# A nanobody against a BED-type domain

The surface this nanobody covers combines a greasy, aromatic stretch at the target's C-terminus with nearby strands and loops bearing positive charges. The target is a BED-type domain-containing protein from Rotaria sp. Silwood1.

Target sequence: MDDVHMAEDNSEEEHVHVAPSTTTLTPTSSRRVRIKKRIFRTKWLLINEYSSWLQEIKHDSTKARCKACLKTFSVDCDGISAVEKHLNSNTHKKYMDLF

Starting nanobody: QVQLQESGGGLVQAGGSLRLSCAASGSTYNIIPMGWYRQAPGKEREFVAGINSLGFIRYADSVKGRFTISRDNDTVYLQMNSLKPEDTAVYYCAAVLAIGEDDDHLPRYWGQGTQVTVSS

The two are predicted to dock like this:
Amino acid sequence: MDDVHMAEDNSEEEHVHVAPSTTTLTPTSSRRVRIKKRIFRTKWLLINEYSSWLQEIKHDSTKARCKACLKTFSVDCDGISAVEKHLNSNTHKKYMDLF
Amino acid sequence: QVQLQESGGGLVQAGGSLRLSCAASGSTYNIIPMGWYRQAPGKEREFVAGINSLGFIRYADSVKGRFTISRDNDTVYLQMNSLKPEDTAVYYCAAVLAIGEDDDHLPRYWGQGTQVTVSS
């Protein structure tokens, strides 16, 4: 089930959960909350530190592409923090140094 | 293997223009950037400009605003305007290939170079 969307611009986060009840189950559980995946936001392309290399993947908003590395990476867990992690990653630095 | 063939060098007066071309042939599907380096006598080879298959471009500060790199498939061009005597050098085309899983090996291949001489 998709919960009502409670997205924020740069810190959207879906948490799930769970409905719980139940029981002694043996443990299963579940917390049934559907985890909401974060998505690429086009306003990120206006950020100076990202604008030269960050690319939207129009058919899959859970991912982004780095034009310098020619690689895709997920933003679905961390949103804009995934973009910042990529900027600071050894992979990004390595490909920028190829120039 | 990739082979790089430069053309377009020559002698030109200061303030003039030249256009260099570099055609890549061979196993070109994994080329990440292509670009240009130059080496003047007695100096180390230095980066000039690079462009990758997605159009990401970098320039050395010394050529920004005067040089323009472009790419058409596996051919890269360097338009050099407002040339200065300090641009005199051998210009080398370079390409970096991604080899191996996760791009663990990124060898750089070089052309034979083309001489650019800018007279005052």
């Amino acid at each position: 089930m998709d919960d009502v969307h409670m997205a924020e611009d740069n810190s959207e986060e879906e948490h799930v959960h769970v409905a719980p009840s139940t029981t002694t189950l043996t443990p299963t559980s579940s917390r049934r909350v559907r985890i909401k995946k974060r998505i690429f936001r086009t306003k990120w392309l206006l950020i100076n530190e990202y604008s030269s290399w960050l690319q939207e993947i129009k058919h899959d908003s859970t991912k982004a592409r780095c034009k310098a590395c020619l690689k895709t990476f997920s933003v679905d867990c961390d949103g804009i923090s995934a973009v910042e992690k990529h900027l600071n990653s050894n992979t990004h630095k390595k490909y920028m140094d190829l120039f | 293997q990739v082979q790089l063939q430069e053309s377009g060098g020559g002698l030109v007066q200061a303030g003039g223009s030249l256009r260099l071309s570099c055609a890549a042939s061979g196993s070109t599907y994994n080329i990440i950037p292509m670009g240009w380096y130059r080496q003047a006598p007695g100096k180390e080879r230095e980066f000039v400009a690079g462009i990758n298959s997605l159009g990401f471009i970098r320039y050395a500060d010394s050529v920004k605003g005067r040089f323009t790199i472009s790419r058409d498939n596996d051919t890269v061009y360097l338009q050099m305007n407002s040339l200065k005597p300090e641009d005199t050098a051998v210009y080398y085309c370079a390409a970096v290939l991604a080899i191996g899983e996760d791009d663990d090996h990124l060898p750089r291949y070089w052309g034979q170079g083309t001489q650019v001489t800018v007279s005052s």

Residues are numbered sequentially along each chain, without an antibody scheme. On the target, K94, Y95, M96 and L98 lie in a helix, followed by the terminal F99. R65, L70 and K71 lie in strands, and S52, W53, K67 and A68 in loops. The nanobody's binding loops are CDR1, CDR2 and CDR3.

Every structure and binding outcome here is computed, and none is measured. Each mutant is made from the running best, initially the starting nanobody, and compared with it.

## D to P at position 103

Q: Is binding enhanced by this CDR3 swap?

A: No, predicted binding is diminished. Binder D103 forms a salt bridge with target K71, a hydrogen bond to Y95 and a backbone hydrogen bond to K94. Proline has neither a charge nor a backbone NH, which may explain why the mutant has no reliable placement.

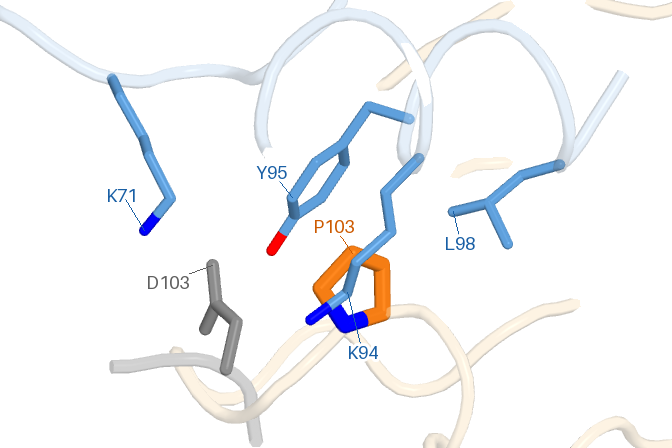
D (gray) to P (orange) at position 103, with target K71, K94 and Y95 in blue. Dashes in these pictures mark polar contacts in a single prediction; the discussion ignores those that don't recur across predictions.

## N to H at position 52, F to V at position 56

Q: Are these CDR2 swaps expected to enhance or reduce affinity?

A: They are expected to reduce it. Binder N52 hydrogen-bonds to the target's K67 backbone, while binder F56 nestles among target S52, W53, K67, A68, M96 and F99. Valine probably cannot fill that space, but the pose is uncertain and either swap could be responsible.

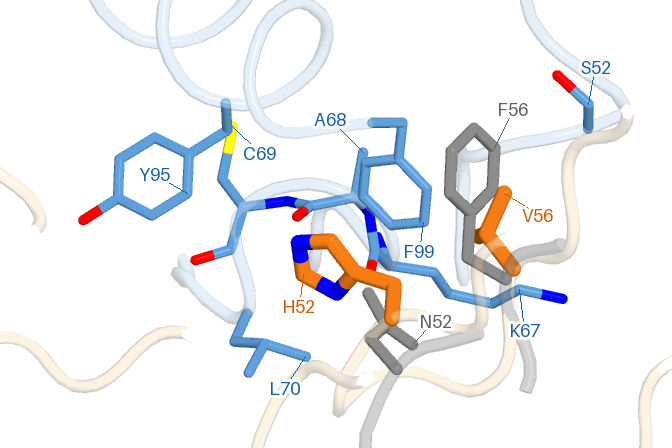
N to H at position 52 and F to V at position 56, with target K67, A68 and F99.

## I to E at position 32, P to I at position 33

Q: Does this CDR1 pair compromise binding?

A: Yes, it is predicted to. Binder I32 rests against target Y95, and binder P33 against target L98 and F99. A charge may be unwelcome on this greasy patch, though this mutant gives no dependable pose and cannot separate the swaps.

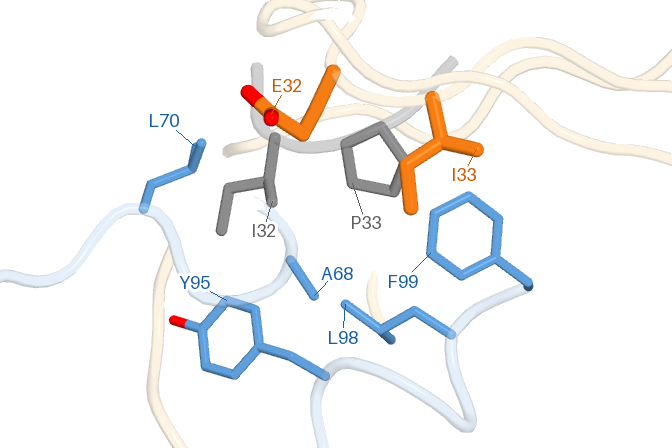
I to E at position 32 and P to I at position 33, with target Y95, L98 and F99.

## I to W at position 51

Q: What is the call on this CDR2 swap: keep, cut or indifferent?

A: Cut; predicted binding worsens sharply. Binder I51 only grazes target F99, so lost contact explains little. The mutant's placement is unclear, and tryptophan may disturb the shape of the loop itself.

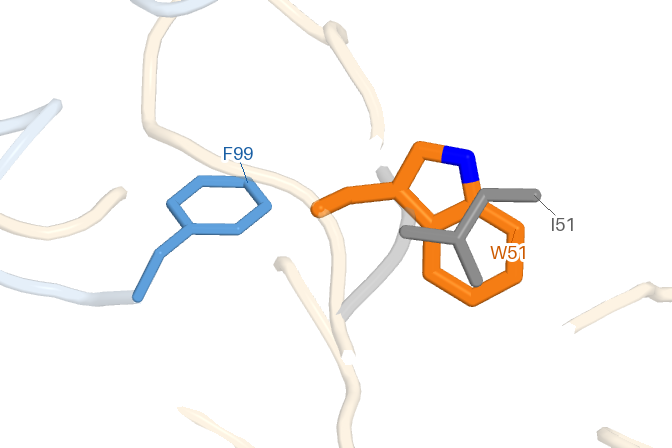
I to W at position 51, with target F99.

## P to S at position 33, R to F at position 58

Q: Do these swaps in CDR1 and CDR2 enhance binding?

A: No, modelled binding is greatly diminished. Binder P33 meets target L98 and F99, and binder R58 lies along target M96 and F99. Serine offers less nonpolar surface and phenylalanine lacks arginine's flexible reach. With no trustworthy pose, either could matter.

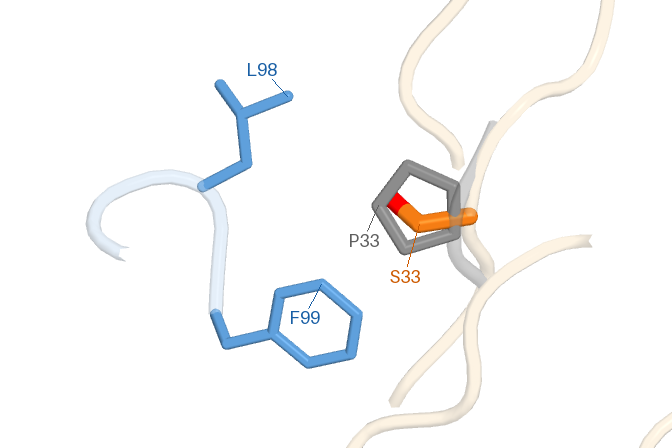
P to S at position 33, with target L98 and F99.

## N to T at position 52

Q: Should we expect this CDR2 swap to raise or lower affinity?

A: It is expected to lower it greatly. Binder N52 bonds to the target's K67 backbone and touches F99. Threonine can also donate a hydrogen bond, but in this setting no convincing pose emerges, and the contacts do not say why.

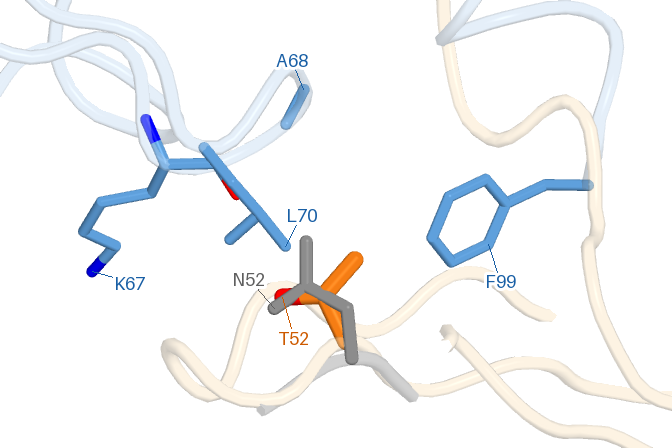
N to T at position 52, with target K67, A68 and F99.

## P to I at position 33

Q: Does this CDR1 swap, on its own, compromise binding?

A: No, it is a large predicted improvement, and the mutant becomes the running best. Binder I33 touches target L98 and F99 just as proline does, while binder L106 loses contact with target K94. The contacts alone do not explain the gain. Isoleucine may fit the hydrophobic patch more snugly or relax the loop. We can also now infer that E32 is the liability in the earlier CDR1 pair.

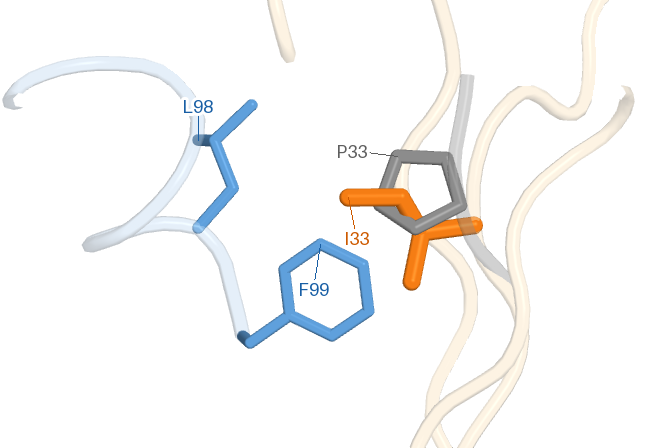
P to I at position 33, with target L98 and F99.

## G to F at position 50, I to L at position 51

Q: Keep, cut or indifferent for these CDR2 neighbours?

A: Cut; computed binding is far worse. Binder G50 and I51 merely brush target F99, and the mutant cannot be placed reliably. A ring may not fit in glycine's space, or leucine may reshape the loop.

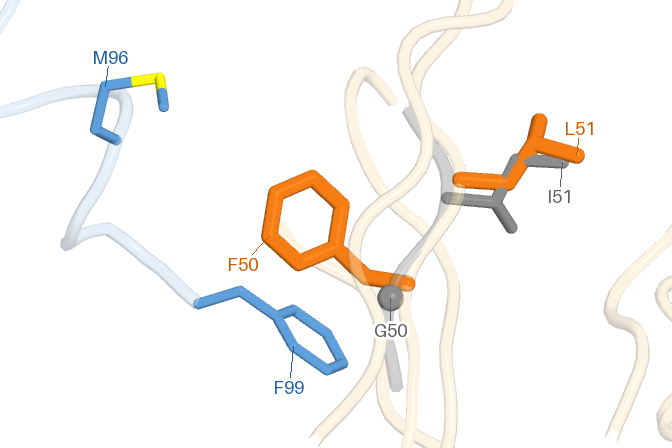
G to F at position 50 and I to L at position 51, with target M96 and F99.

## I to K at position 33, L to V at position 54

Q: Is binding enhanced in this double mutant?

A: No, it is predicted to fall steeply. Lysine brings a charge to where binder I33 meets target L98 and F99, and valine shortens the CDR2 side chain that reaches target L70. Both are plausible costs, but the pose is unresolved.

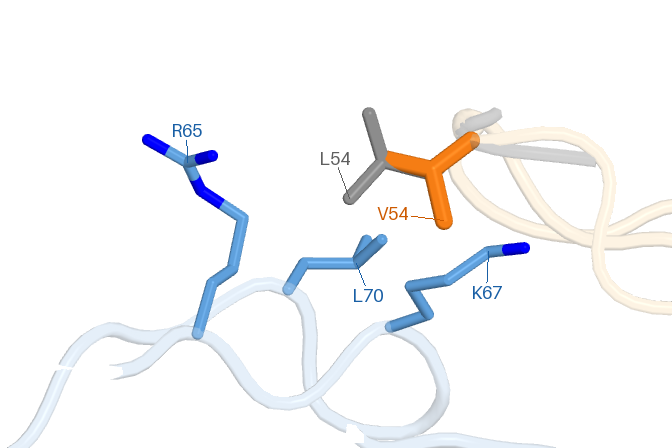
L to V at position 54, with target R65, K67 and L70.

## I to V at position 51, F to H at position 56

Q: Is this pair expected to be affinity-enhancing or affinity-reducing?

A: Expected to be strongly reducing. Binder V51 still skims target F99, but H56 now does no more than that, giving up phenylalanine's broad packing. The binder shifts: its Y29 gains a hydrogen bond to target R65 and its I32 meets target Y95, while packing against target L70 and bonds to the K67 and M96 backbones disappear. The more polar histidine is the likelier cause, though it is not tested alone.

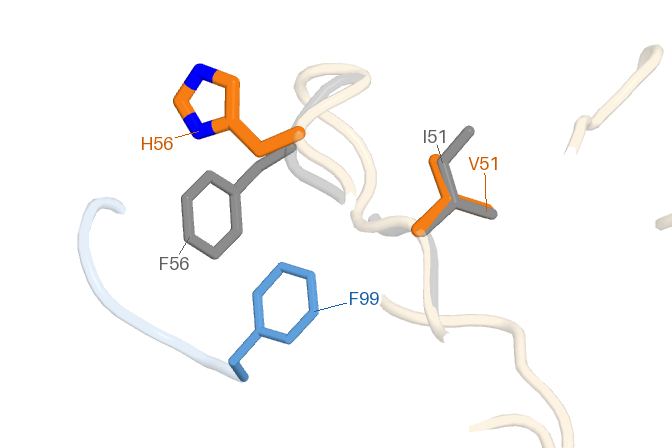
I to V at position 51 and F to H at position 56, with target F99.

## L to F at position 54

Q: Does this swap compromise binding relative to the running best?

A: Yes, severely, according to the prediction. Binder L54 touches target L70, whereas F54 reaches R65 and K67 as well. These contacts leave the loss unexplained, a reminder that touching more of the target need not mean fitting it better.

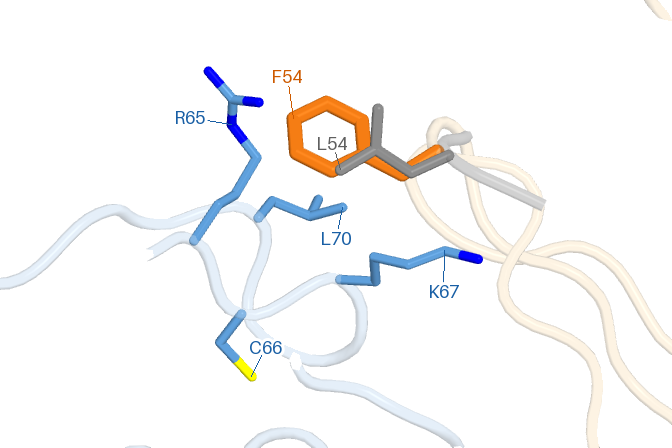
L to F at position 54, with target R65, K67 and L70.

## V to W at position 96

Q: Do we keep this CDR3 swap, cut it or call it even?

A: Cut; modelled binding is much worse. Binder V96 sits against target L98. Tryptophan may be too bulky for that gap, although there is no firm pose to confirm it.

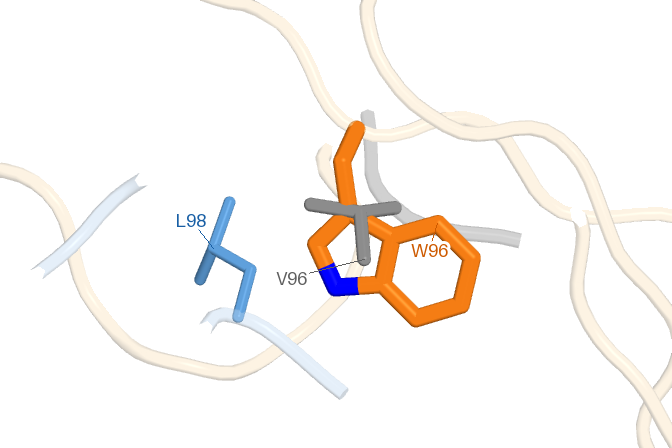
V to W at position 96, with target L98.

## L to F at position 54, F to R at position 56

Q: Does this CDR2 pair enhance binding?

A: No, predicted binding is greatly diminished, with no settled pose. Binder F54, near target L70, is already unfavorable alone. Arginine replaces the ring lying against target W53 and M96 and may repel target K67, but its share of the loss is unknown.

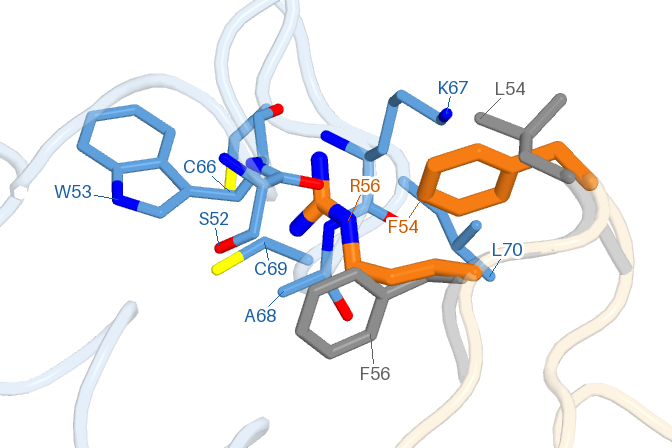
L to F at position 54 and F to R at position 56, with target W53, K67 and L70.

## R to D at position 58

Q: Which way is affinity expected to move with this swap?

A: It is expected to drop a long way. In the running best, binder R58 lies against target M96 and F99 and hydrogen-bonds to the M96 backbone. The mutant's placement is doubtful, but short, negative aspartate probably supplies neither the reach nor the hydrogen bond donor.

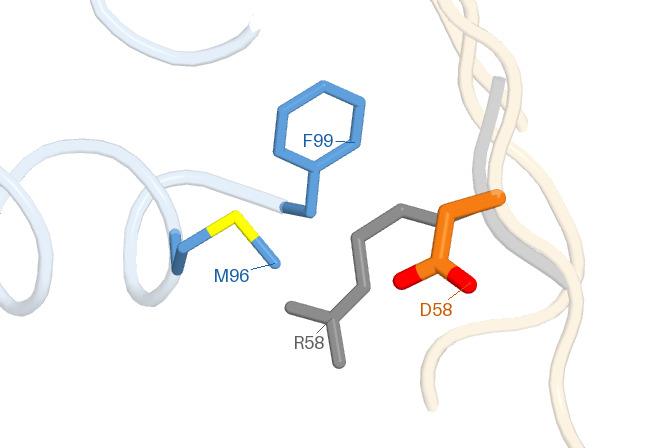
R to D at position 58, with target M96 and F99.

## L to F at position 106

Q: Does this CDR3 swap compromise binding?

A: No, it is a predicted improvement, and F106 joins I33 in the running best. Where leucine touches only target L98, the ring spans K94, Y95 and L98, plausibly because a broad, flat side chain suits this helix face. Elsewhere, binder N52 gains a bond to the target's A68 backbone and binder L54 reaches target K67, while binder V96 parts from target L98.

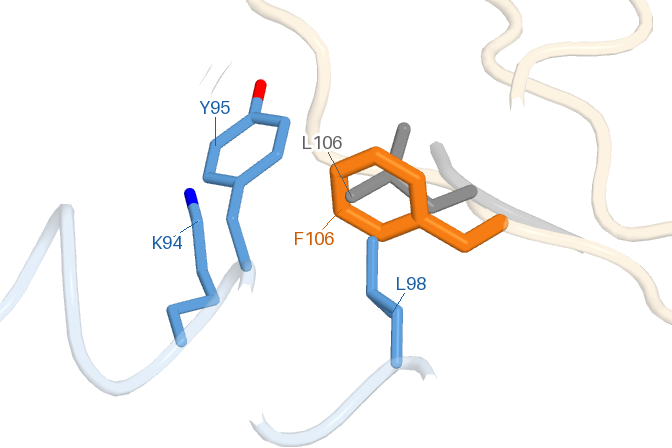
L to F at position 106, with target K94, Y95 and L98.

## I to W at position 51, R to L at position 58

Q: What is the call here: keep, cut or indifferent?

A: Cut; predicted binding worsens greatly. Binder L58 keeps the packing against target M96 and F99 but loses the bond to the M96 backbone. Binder W51 hardly reaches F99. The missing bond may matter, but tryptophan alone is harmful in an earlier mutant and could account for the loss.

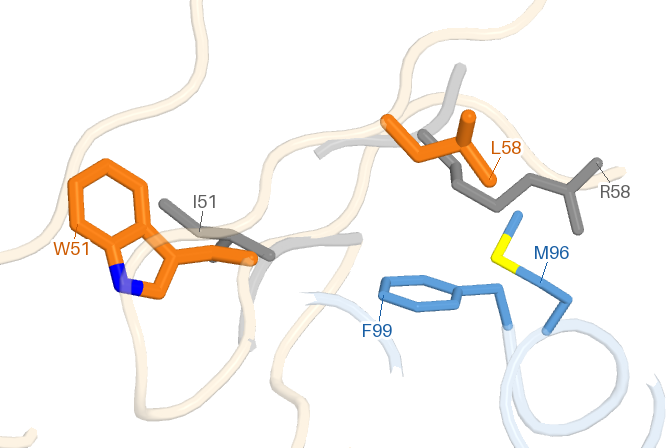
I to W at position 51 and R to L at position 58, with target M96 and F99.

## G to D at position 55, R to K at position 58

Q: Is binding enhanced by these CDR2 swaps?

A: No, computed binding is much diminished, and the pose is uncertain. Binder G55 has no lasting target contact but may help the loop turn. Lysine keeps arginine's charge yet may miss the target's M96 backbone. We cannot separate these effects.

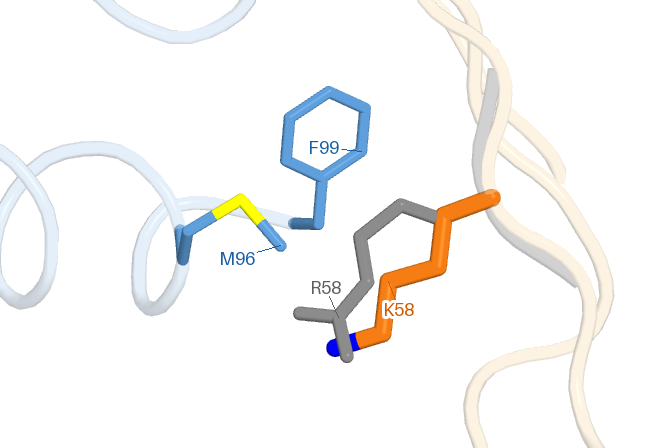
R to K at position 58, with target M96 and F99.

## G to S at position 50, F to D at position 56

Q: Are these swaps expected to enhance or reduce affinity?

A: They are expected to reduce it sharply. Serine adds a side chain near target F99, and aspartate puts a charge where binder F56 meets target W53, M96 and F99. No credible pose results. Losing the ring seems costly, though serine may contribute.

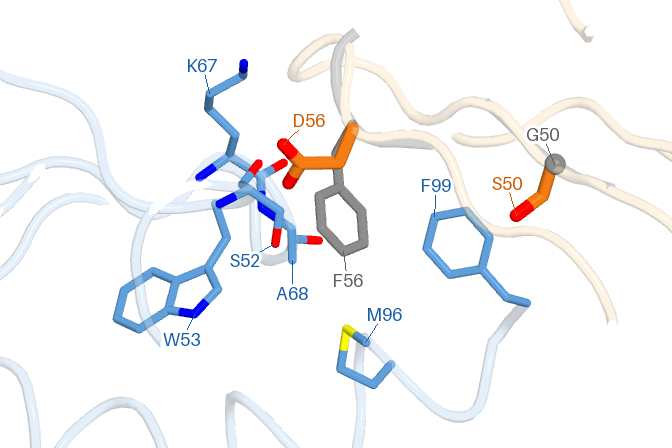
G to S at position 50 and F to D at position 56, with target W53, M96 and F99.

## N to T at position 52, A to R at position 98

Q: Does this CDR2 and CDR3 pair compromise binding?

A: No, predicted binding improves, and both swaps enter the running best. Binder T52 keeps the bond to the target's K67 backbone, loses the one to A68, and leans on A68 and F99. Binder R98 hydrogen-bonds to target Y95, despite the like charge of target K71 nearby, whereas alanine makes no consistent contact. Binder I32 also meets Y95.

Threonine alone is strongly unfavorable in the starting nanobody. R98 may compensate, or I33 and F106 may have changed the setting, so neither new swap can take sole credit.

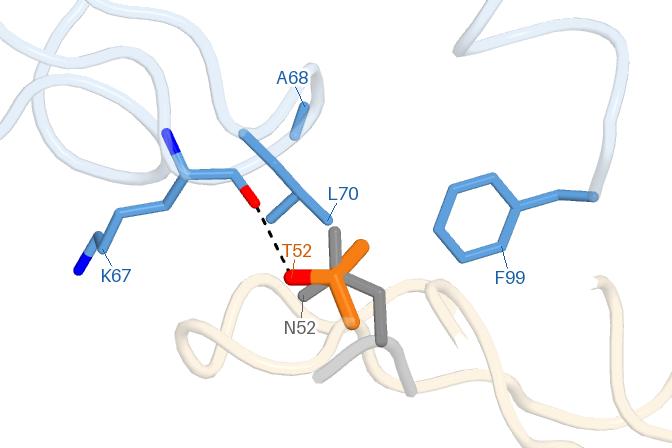
N to T at position 52, with target K67, A68 and F99.

## The resulting design

The overall best carries I33, T52, R98 and F106. It is predicted to bind far better than the start, with a confidently modelled interface.

Final sequence: QVQLQESGGGLVQAGGSLRLSCAASGSTYNIIIMGWYRQAPGKEREFVAGITSLGFIRYADSVKGRFTISRDNDTVYLQMNSLKPEDTAVYYCAAVLRIGEDDDHFPRYWGQGTQVTVSS

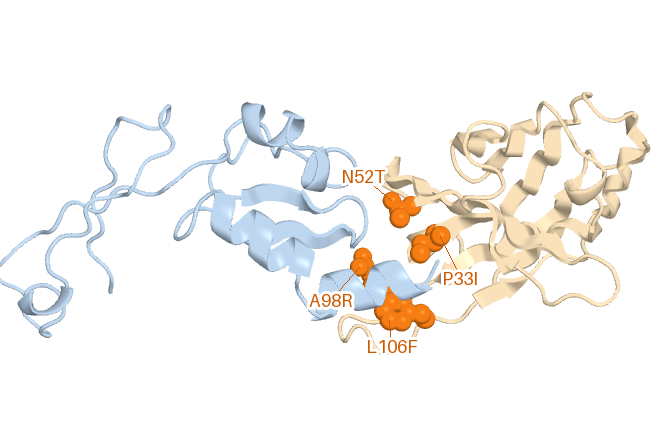
The whole final complex, with the target pale blue, the binder pale orange and the swapped side chains as orange spheres.

## What this target wants from a binder

The predictions favor hydrophobic cover for the target's Y95, M96, L98 and F99. On the binder, that means isoleucine at 32 and 33 and phenylalanine at 56 and 106, supported by framework F47, with leucine at 54 against target L70.

Around this core, the favored design has polar anchors. Binder R58, T52 and R108 bond to the target backbone at M96, K67 and L98 respectively. Binder D103 pairs with target K71 and, like binder R98, bonds to target Y95. Threonine at 52 is favored only as seen here, alongside I33, R98 and F106.

The predictions argue against added bulk at binder positions 51, 54 and 96, proline at 103 and aspartate at 58. More tentatively, since the evidence comes from paired swaps, they disfavor charges at 32, 33 and 56, other replacements of R58, and giving up the glycines at 50 and 55.